Mutating a nanobody against a MerR family regulator

The target is a MerR family DNA-binding transcriptional regulator from Actinomycetes, or possibly one domain of it.

Target sequence: MPNETGYTQDPADELLAIGPTARELQVSVETIRRWDAEGKIRSQRTLGGQRRFRRGDVDELLARLRAGTSS

Starting nanobody, numbered sequentially along the chain: QVQLQESGGGLVQAGSSLRLACAATGSDSSEADMGWYRQAPGKQRGMVAIIDPDGSADYADSVKGRFTISRDNAKNTVYLQMNSLKPEDTATYYCHALPGGGSRSSREVLIYWGQGTQVTVSS

Predicted complex (target, then binder):
């Protein structure tokens, strides 16, 4: 039996547009674009080329920044 | 790896200026985004200013027009000039570095922090 979850979406897999991502990380949209280009944050692209950011990835980065945890 | 050393904090009166410095050592420090976060007691650490290797900067709204971040890549040092200080700016200020180290196929993001320097602004 597969563990099918098609009735609910994992909140961590929610995709955020660049504006909400920038607001949550407290930086400009330009900074998010640059971080994406440099591999400092991961993105996906829509068919139209717009960036999308996974909720789980944003939350993880934000938590590390707020806690002051070094890598 | 990267090590960060802050200096320049202190106790000042409202309206005064301070200049923070953060010296970085280690490989790849000159290609890192560097900047300052701050944390007041009972609050979460929050972004103050970030500067990329080319000198492009981003600021929290609460400090725009009063704070200026700059970097001297020859010395691997970033500075935060803080003018028109307010009691609300009281916090421990942490230098941070976000070097390029992850790839698009990697989920690892490297973050480095200094020990922090206290800035206290009295009315």
């Amino acid at each position: 039996m597969p563990n099918e979850t098609g009735y609910t979406q994992d909140p961590a897999d929610e995709l955020l547009a660049i504006g909400p991502t920038a607001r949550e990380l407290q930086v400009s949209v330009e900074t998010i674009r640059r971080w994406d280009a440099e591999g400092k944050i991961r993105s996906q692209r829509t068919l139209g080329g717009q960036r999308r950011f996974r909720r789980g990835d944003v939350d993880e980065l934000l938590a590390r920044l707020r806690a002051g945890t070094s890598s | 790896q990267v090590q960060l050393q802050e200096s320049g904090g202190g106790l000042v009166q409202a309206g005064s200026s301070l200049r923070l410095a953060c010296a970085a050592t280690g490989s790849d420090s000159s290609e890192a985004d560097m900047g300052w976060y701050r944390q007041a007691p009972g609050k979460q650490r929050g972004m103050v200013a970030i500067i990329d290797p080319d000198g492009s900067a981003d600021y929290a709204d609460s400090v725009k027009g009063r704070f200026t971040i700059s970097r001297d890549n020859a010395k691997n040092t970033v500075y935060l000039q803080m003018n028109s200080l307010k009691p609300e700016d009281t916090a421990t200020y942490y230098c941070h570095a976000l070097p390029g180290g992850g790839s698009r196929s990697s989920r690892e993001v490297l973050i480095y922090w200094g020990q922090g320097t206290q800035v206290t602004v009295s009315s």

Every structure and binding outcome here is a computational prediction, and none comes from an assay.

Variant 1. With D58L in CDR2 and L110Y in CDR3, the nanobody is predicted to bind more weakly than its parent, the best design so far and for now the starting sequence. In the parent, D58 lies against the target's V27 and S28 and hydrogen bonds to S28 and T31, while L110 rests on the target's S71. Leucine cannot make those hydrogen bonds, and tyrosine adds bulk. The variant has no reliable docked position, however, and either mutation could be responsible.

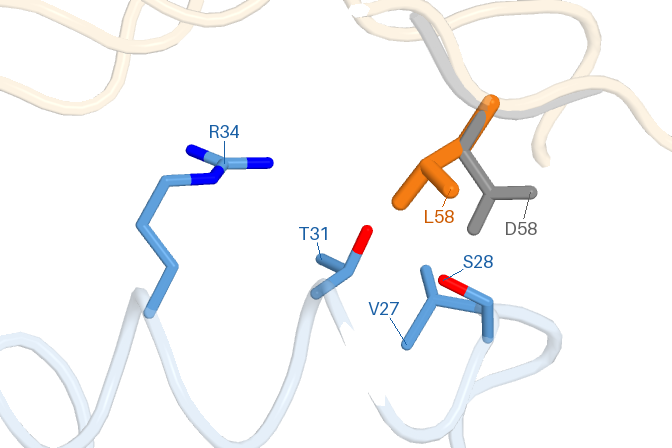
D58L laid onto the parent's pose, with the old side chain in gray, the new one in orange and target residues V27, S28, T31 and R34 in blue. Throughout, dashed lines are the polar contacts of just the one model drawn; the text follows the consensus of the predictions, so the two can differ.

Variant 2. On this prediction, L98D in CDR3 would make binding weaker. The parent's L98 nestles against the target's W35 and K40, and its backbone hydrogen bonds to K40. An aspartate might seem a natural partner for lysine, but the model cannot place this variant with confidence. The likely lesson is that this spot needs a nonpolar surface to cover the tryptophan ring and the hydrocarbon stem of the lysine.

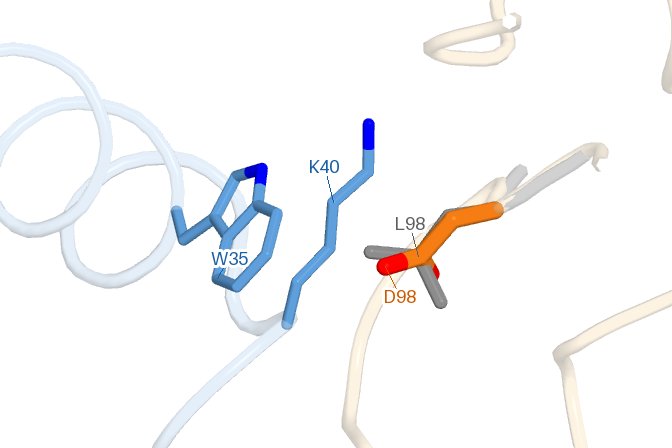
L98D laid onto the parent's pose, beside target residues W35 and K40.

Variant 3. Combining D33Y in CDR1 with S105Y in CDR3 seems to hurt predicted binding. The parent's D33 forms salt bridges with the target's R34 and K40 and hydrogen bonds to W35, despite the like charge of the target's E38 nearby. S105 only grazes the target's R42. No dependable binding mode emerges for the variant. Losing the well-connected aspartate is the more obvious suspect, although the tyrosine at 105 is never tested alone.

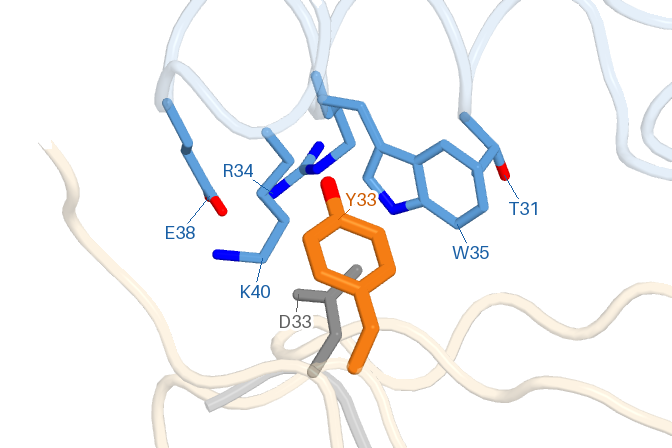
D33Y with target residues T31, R34, W35, E38 and K40.

Variant 4. After I111V in CDR3, predicted binding is reduced. The parent's I111 fits against L61, R64 and L65 on a target helix, and its backbone hydrogen bonds to the target's S71. Valine is just one carbon smaller, yet the modelled complex becomes uncertain. That suggests the hydrophobic fit depends on the full reach of isoleucine.

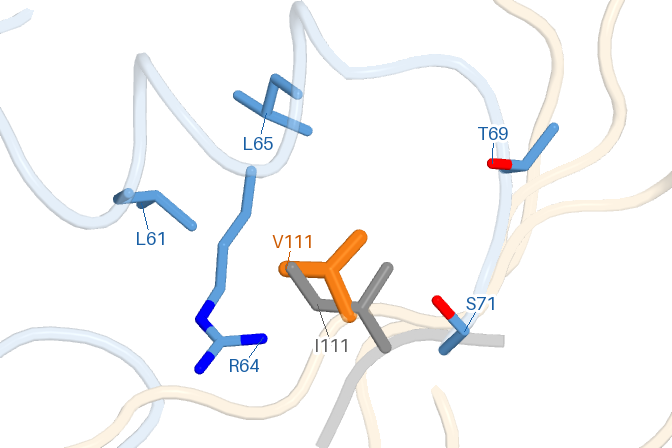
I111V with target residues L61, R64, L65, T69 and S71.

Variant 5. For D52F in CDR2 together with L110D in CDR3, the predicted outcome is a gain of affinity. D52 gives up its salt bridge with the target's R34, and the new phenylalanine lies against both T31 and R34. The arginine finds other partners in the binder, a salt bridge with D54 and a hydrogen bond with S56. Meanwhile, position 110 goes from resting on the target's S71 to merely brushing R64 and S71. An aromatic ring beside an arginine whose charge is still satisfied is a plausible source of the gain, but the mutations are not separated. Both carry forward into the new parent.

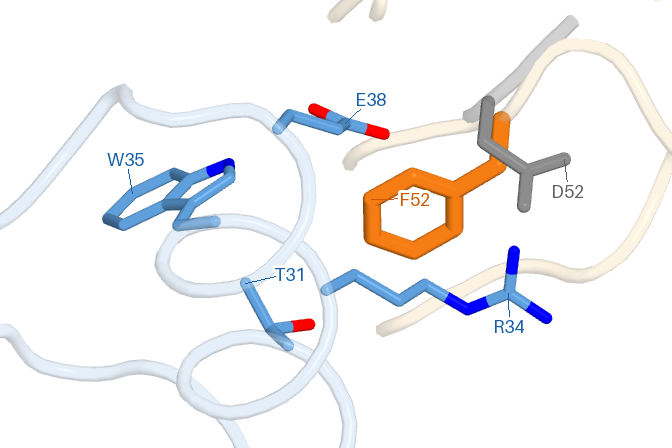
D52F with target residues T31, R34, W35 and E38.

Variant 6. Modelled with the target, the variant carrying D33G in CDR1 and I50P in CDR2 is a much weaker binder. Both original residues touch the target's W35, D33 through a hydrogen bond and I50 through nonpolar contact, and D33 also pairs with the target's K40. Glycine has no side chain to do that work, and proline may distort the strand leading into CDR2. With no trustworthy structure for the variant, these explanations cannot be told apart.

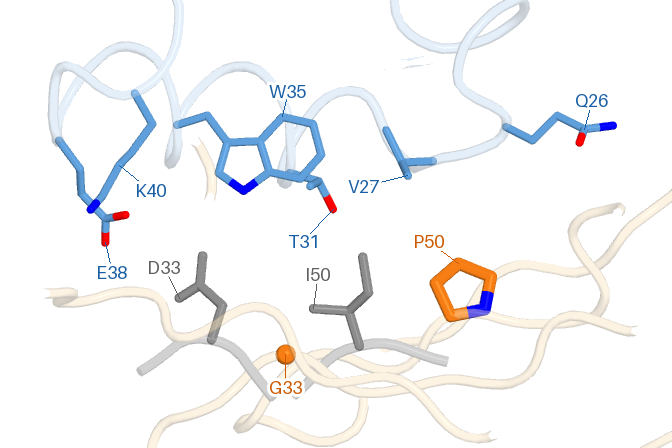
D33G and I50P with target residues Q26, V27, T31, W35, E38 and K40.

Variant 7. With R104S in CDR3, the nanobody is expected to bind about as strongly as the parent. R104 only skims the target's G39, I41 and R42, and serine makes no lasting contact at all. The arginine apparently contributes little, and the parent stays as it is.

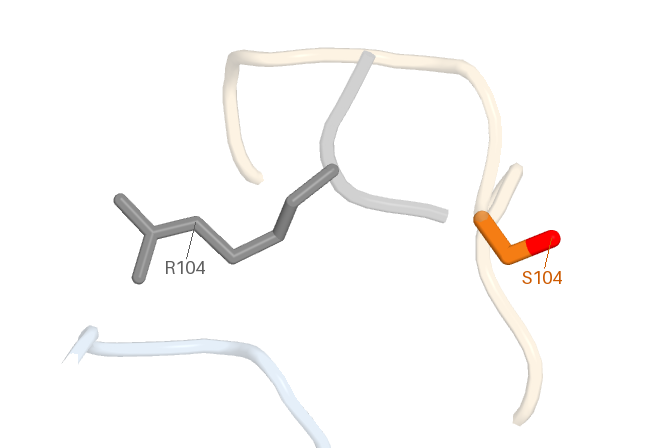
R104S with the parent laid onto the variant's pose and no target residue close enough to draw.

Variant 8. On this prediction, pairing L98Q with R104S would weaken binding. S104 again sits clear of the target, and since that mutation is about neutral alone, L98Q is the probable cause. Glutamine still touches the target's K40 and makes a backbone hydrogen bond to it, but it loses leucine's contact with the target's W35. As with aspartate earlier, a polar side chain seems a poor substitute beside the tryptophan.

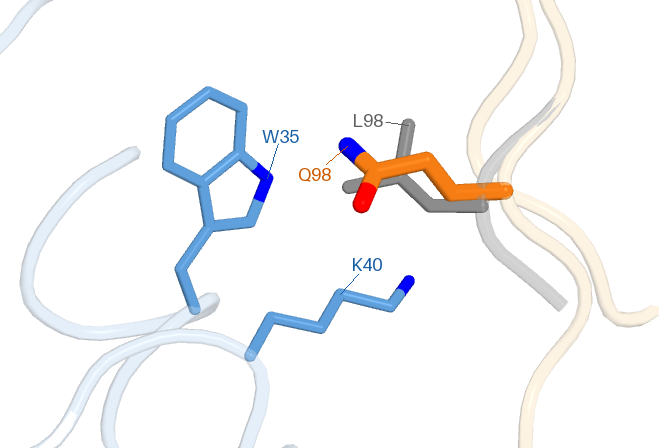
L98Q with target residues W35 and K40.

Variant 9. The D58A mutation seems to hurt predicted binding badly. Alanine removes the carboxylate that hydrogen bonds to the target's T31 and to both the side chain and backbone of S28, and the model no longer settles on a convincing complex. This time position 58 changes alone. Since neither alanine nor the earlier leucine can accept side-chain hydrogen bonds, these polar contacts look like a key anchor.

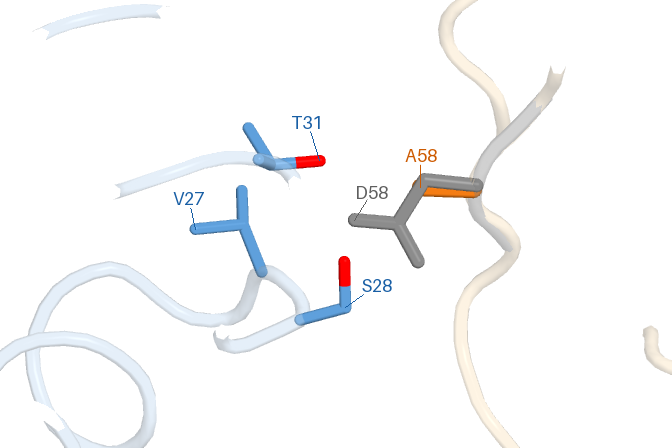
D58A laid onto the parent's pose, beside target residues V27, S28 and T31.

Variant 10. After P99W in CDR3, predicted binding is sharply reduced. The backbone of P99 hydrogen bonds to the target's K40, whereas tryptophan hardly reaches it and the binder's G100 takes over the bond. The binder's W113 gains a hydrogen bond to the backbone of the target's L65, but framework residues Y37, Q44 and R45 lose their respective contacts with the target's L65, R66 and G68. The large ring may shift how the whole nanobody sits, at the framework's expense.

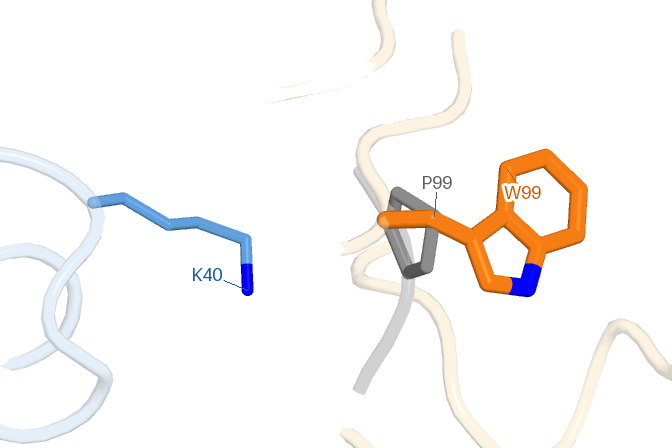
P99W beside target residue K40.

Variant 11. For G100P and E108L, both in CDR3, the prediction is higher affinity. Proline, like the glycine before it, touches the target's K40 only lightly. E108 has just a glancing contact with the target's R64, while L108 settles against the target's E60. The binder's D33 loses its salt bridge with K40, yet the variant still comes out ahead. Proline may stiffen the loop, and leucine replaces an acid near the target's own acidic residues with a nonpolar surface. Either could help, and both join the parent.

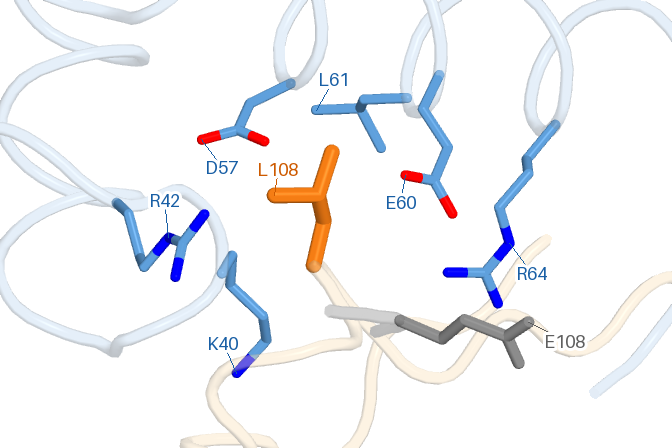
E108L with target residues K40, R42, D57, E60, L61 and R64.

Variant 12. Modelled in the complex, the P99L variant is a stronger binder and becomes the parent. The proline's backbone bond to the target's K40 disappears, and leucine has no consistent target contact of its own. Elsewhere in the binder, D33 regains its salt bridge with K40, P100 presses against that same lysine, and R107 leans on the target's R64, although I50 leaves the target's W35. The benefit is probably indirect: leucine may let the loop settle in a way that neither rigid proline nor bulky tryptophan allows.

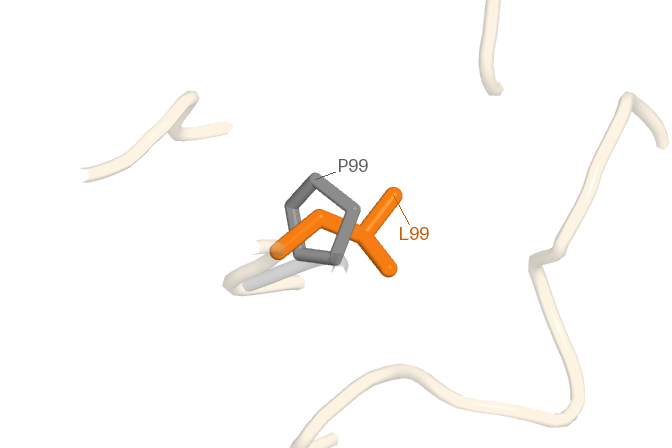
P99L, with no target residue close enough to draw.

Variant 13. With P100S and I111Y in CDR3, the nanobody is predicted to bind more weakly than the parent. Serine trades proline's contact with the target's K40 for a hydrogen bond to the backbone of the target's E38. Tyrosine keeps isoleucine's contacts with the target's R64, L65 and S71 and also reaches L61. The binder's I50, H96 and D110 gain contacts, while its M47 lets go of the target's Q26 and its R107 leaves R64. This mix does not clearly explain the decline, and neither mutation can be singled out.

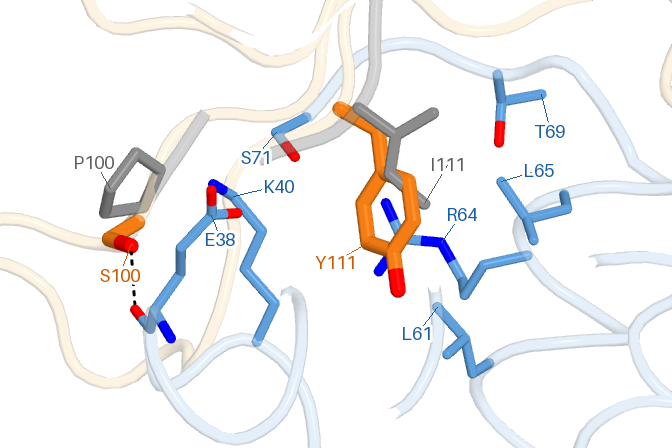
I111Y and P100S with target residues E38, K40, L61, R64, L65, T69 and S71.

Variant 14. On this prediction, D33E in CDR1 plus V109Q in CDR3 would make binding far weaker. In the parent, D33 bonds to the target's W35 and K40, while V109 lies against K40 and hydrogen bonds to the target's R64 through its backbone. The variant cannot be positioned reliably. Glutamate keeps the charge but may overshoot its partners or crowd the target's E38, and glutamine replaces a compact nonpolar side chain with a longer polar one. Either could account for the loss.

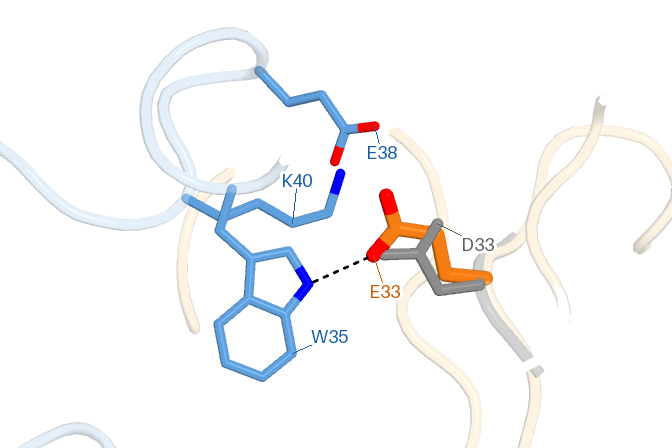
D33E with target residues W35, E38 and K40.

Variant 15. The L108A mutation seems to hurt predicted binding. In the current parent, L108 has moved from its earlier place to lie along the target loop formed by K40, I41 and R42. Alanine reaches only K40, and the binder's L98 also loses touch with that lysine. Leucine's larger nonpolar surface appears to matter here, both directly and by supporting nearby contacts.

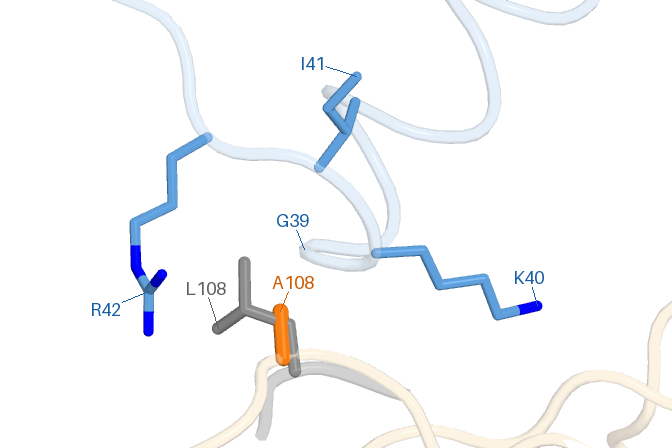
L108A with target residues G39, K40, I41 and R42.

Variant 16. After P100L, predicted binding is essentially unchanged. Leucine keeps proline's contact with the target's K40 and extends it to G39, with no clear benefit. In this parent, position 100 apparently does not depend on proline's rigidity, and another nonpolar side chain serves about as well. The parent keeps its proline.

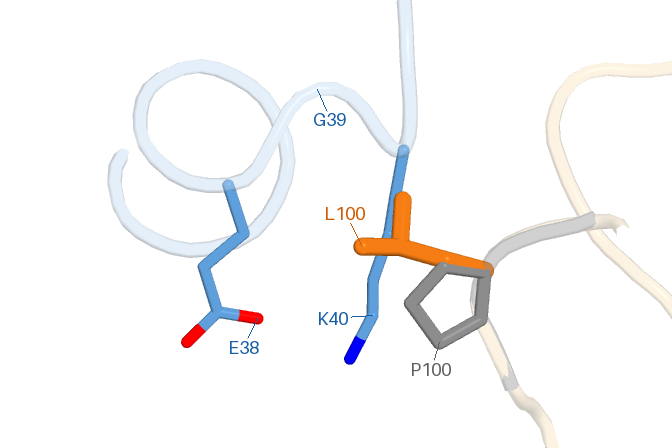
P100L with target residues E38, G39 and K40.

The best design overall is variant 12, which carries D52F, P99L, G100P, E108L and L110D. It is predicted to bind far more strongly than the starting nanobody, and its interface is modelled with confidence.

Final sequence: QVQLQESGGGLVQAGSSLRLACAATGSDSSEADMGWYRQAPGKQRGMVAIIFPDGSADYADSVKGRFTISRDNAKNTVYLQMNSLKPEDTATYYCHALLPGGSRSSRLVDIYWGQGTQVTVSS

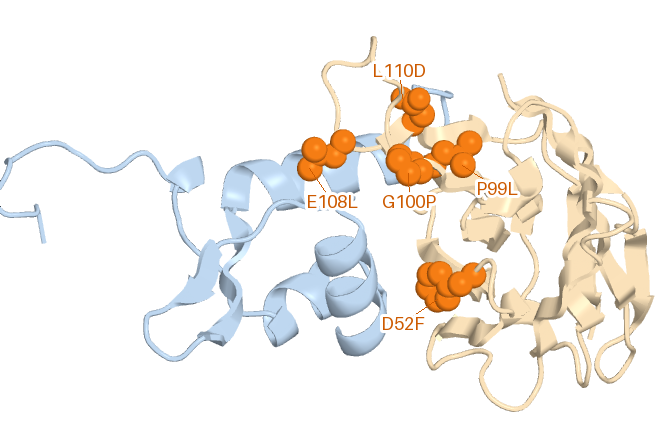
The whole final complex, with the target in pale blue, the binder in pale orange and the side chains that differ from the start as orange spheres.

So what does this target want? On the polar side, the predictions favor keeping the binder's D58, which hydrogen bonds to the target's S28 and T31. They also favor D33 between the target's W35 and K40, though every replacement there comes with a second mutation. Around the target's R34, the preferred arrangement is an aromatic F52 with D54 and S56 as polar partners, adopted together with L110D.

In CDR3, the predictions mostly favor medium-sized nonpolar side chains. The binder's L98 covers the target's W35 and K40, L108 follows the target's K40 to R42, V109 and a proline or leucine at 100 flank K40, and I111 sits against the target's R64 and L65. Leucine at 99 seems to help by shaping the loop, while position 104 makes little difference. The framework contributes too, with M47 on the target's Q26 and V27, and Y37, Q44, R45 and W113 along the target's stretch from L65 to S70.

The predictions argue against removing the carboxylate at 58, making 98 polar, shortening 108 or 111, and putting tryptophan at 99. Although the target presents several lysine and arginine side chains, they favor meeting these with nonpolar surface as well as a few well-placed aspartates.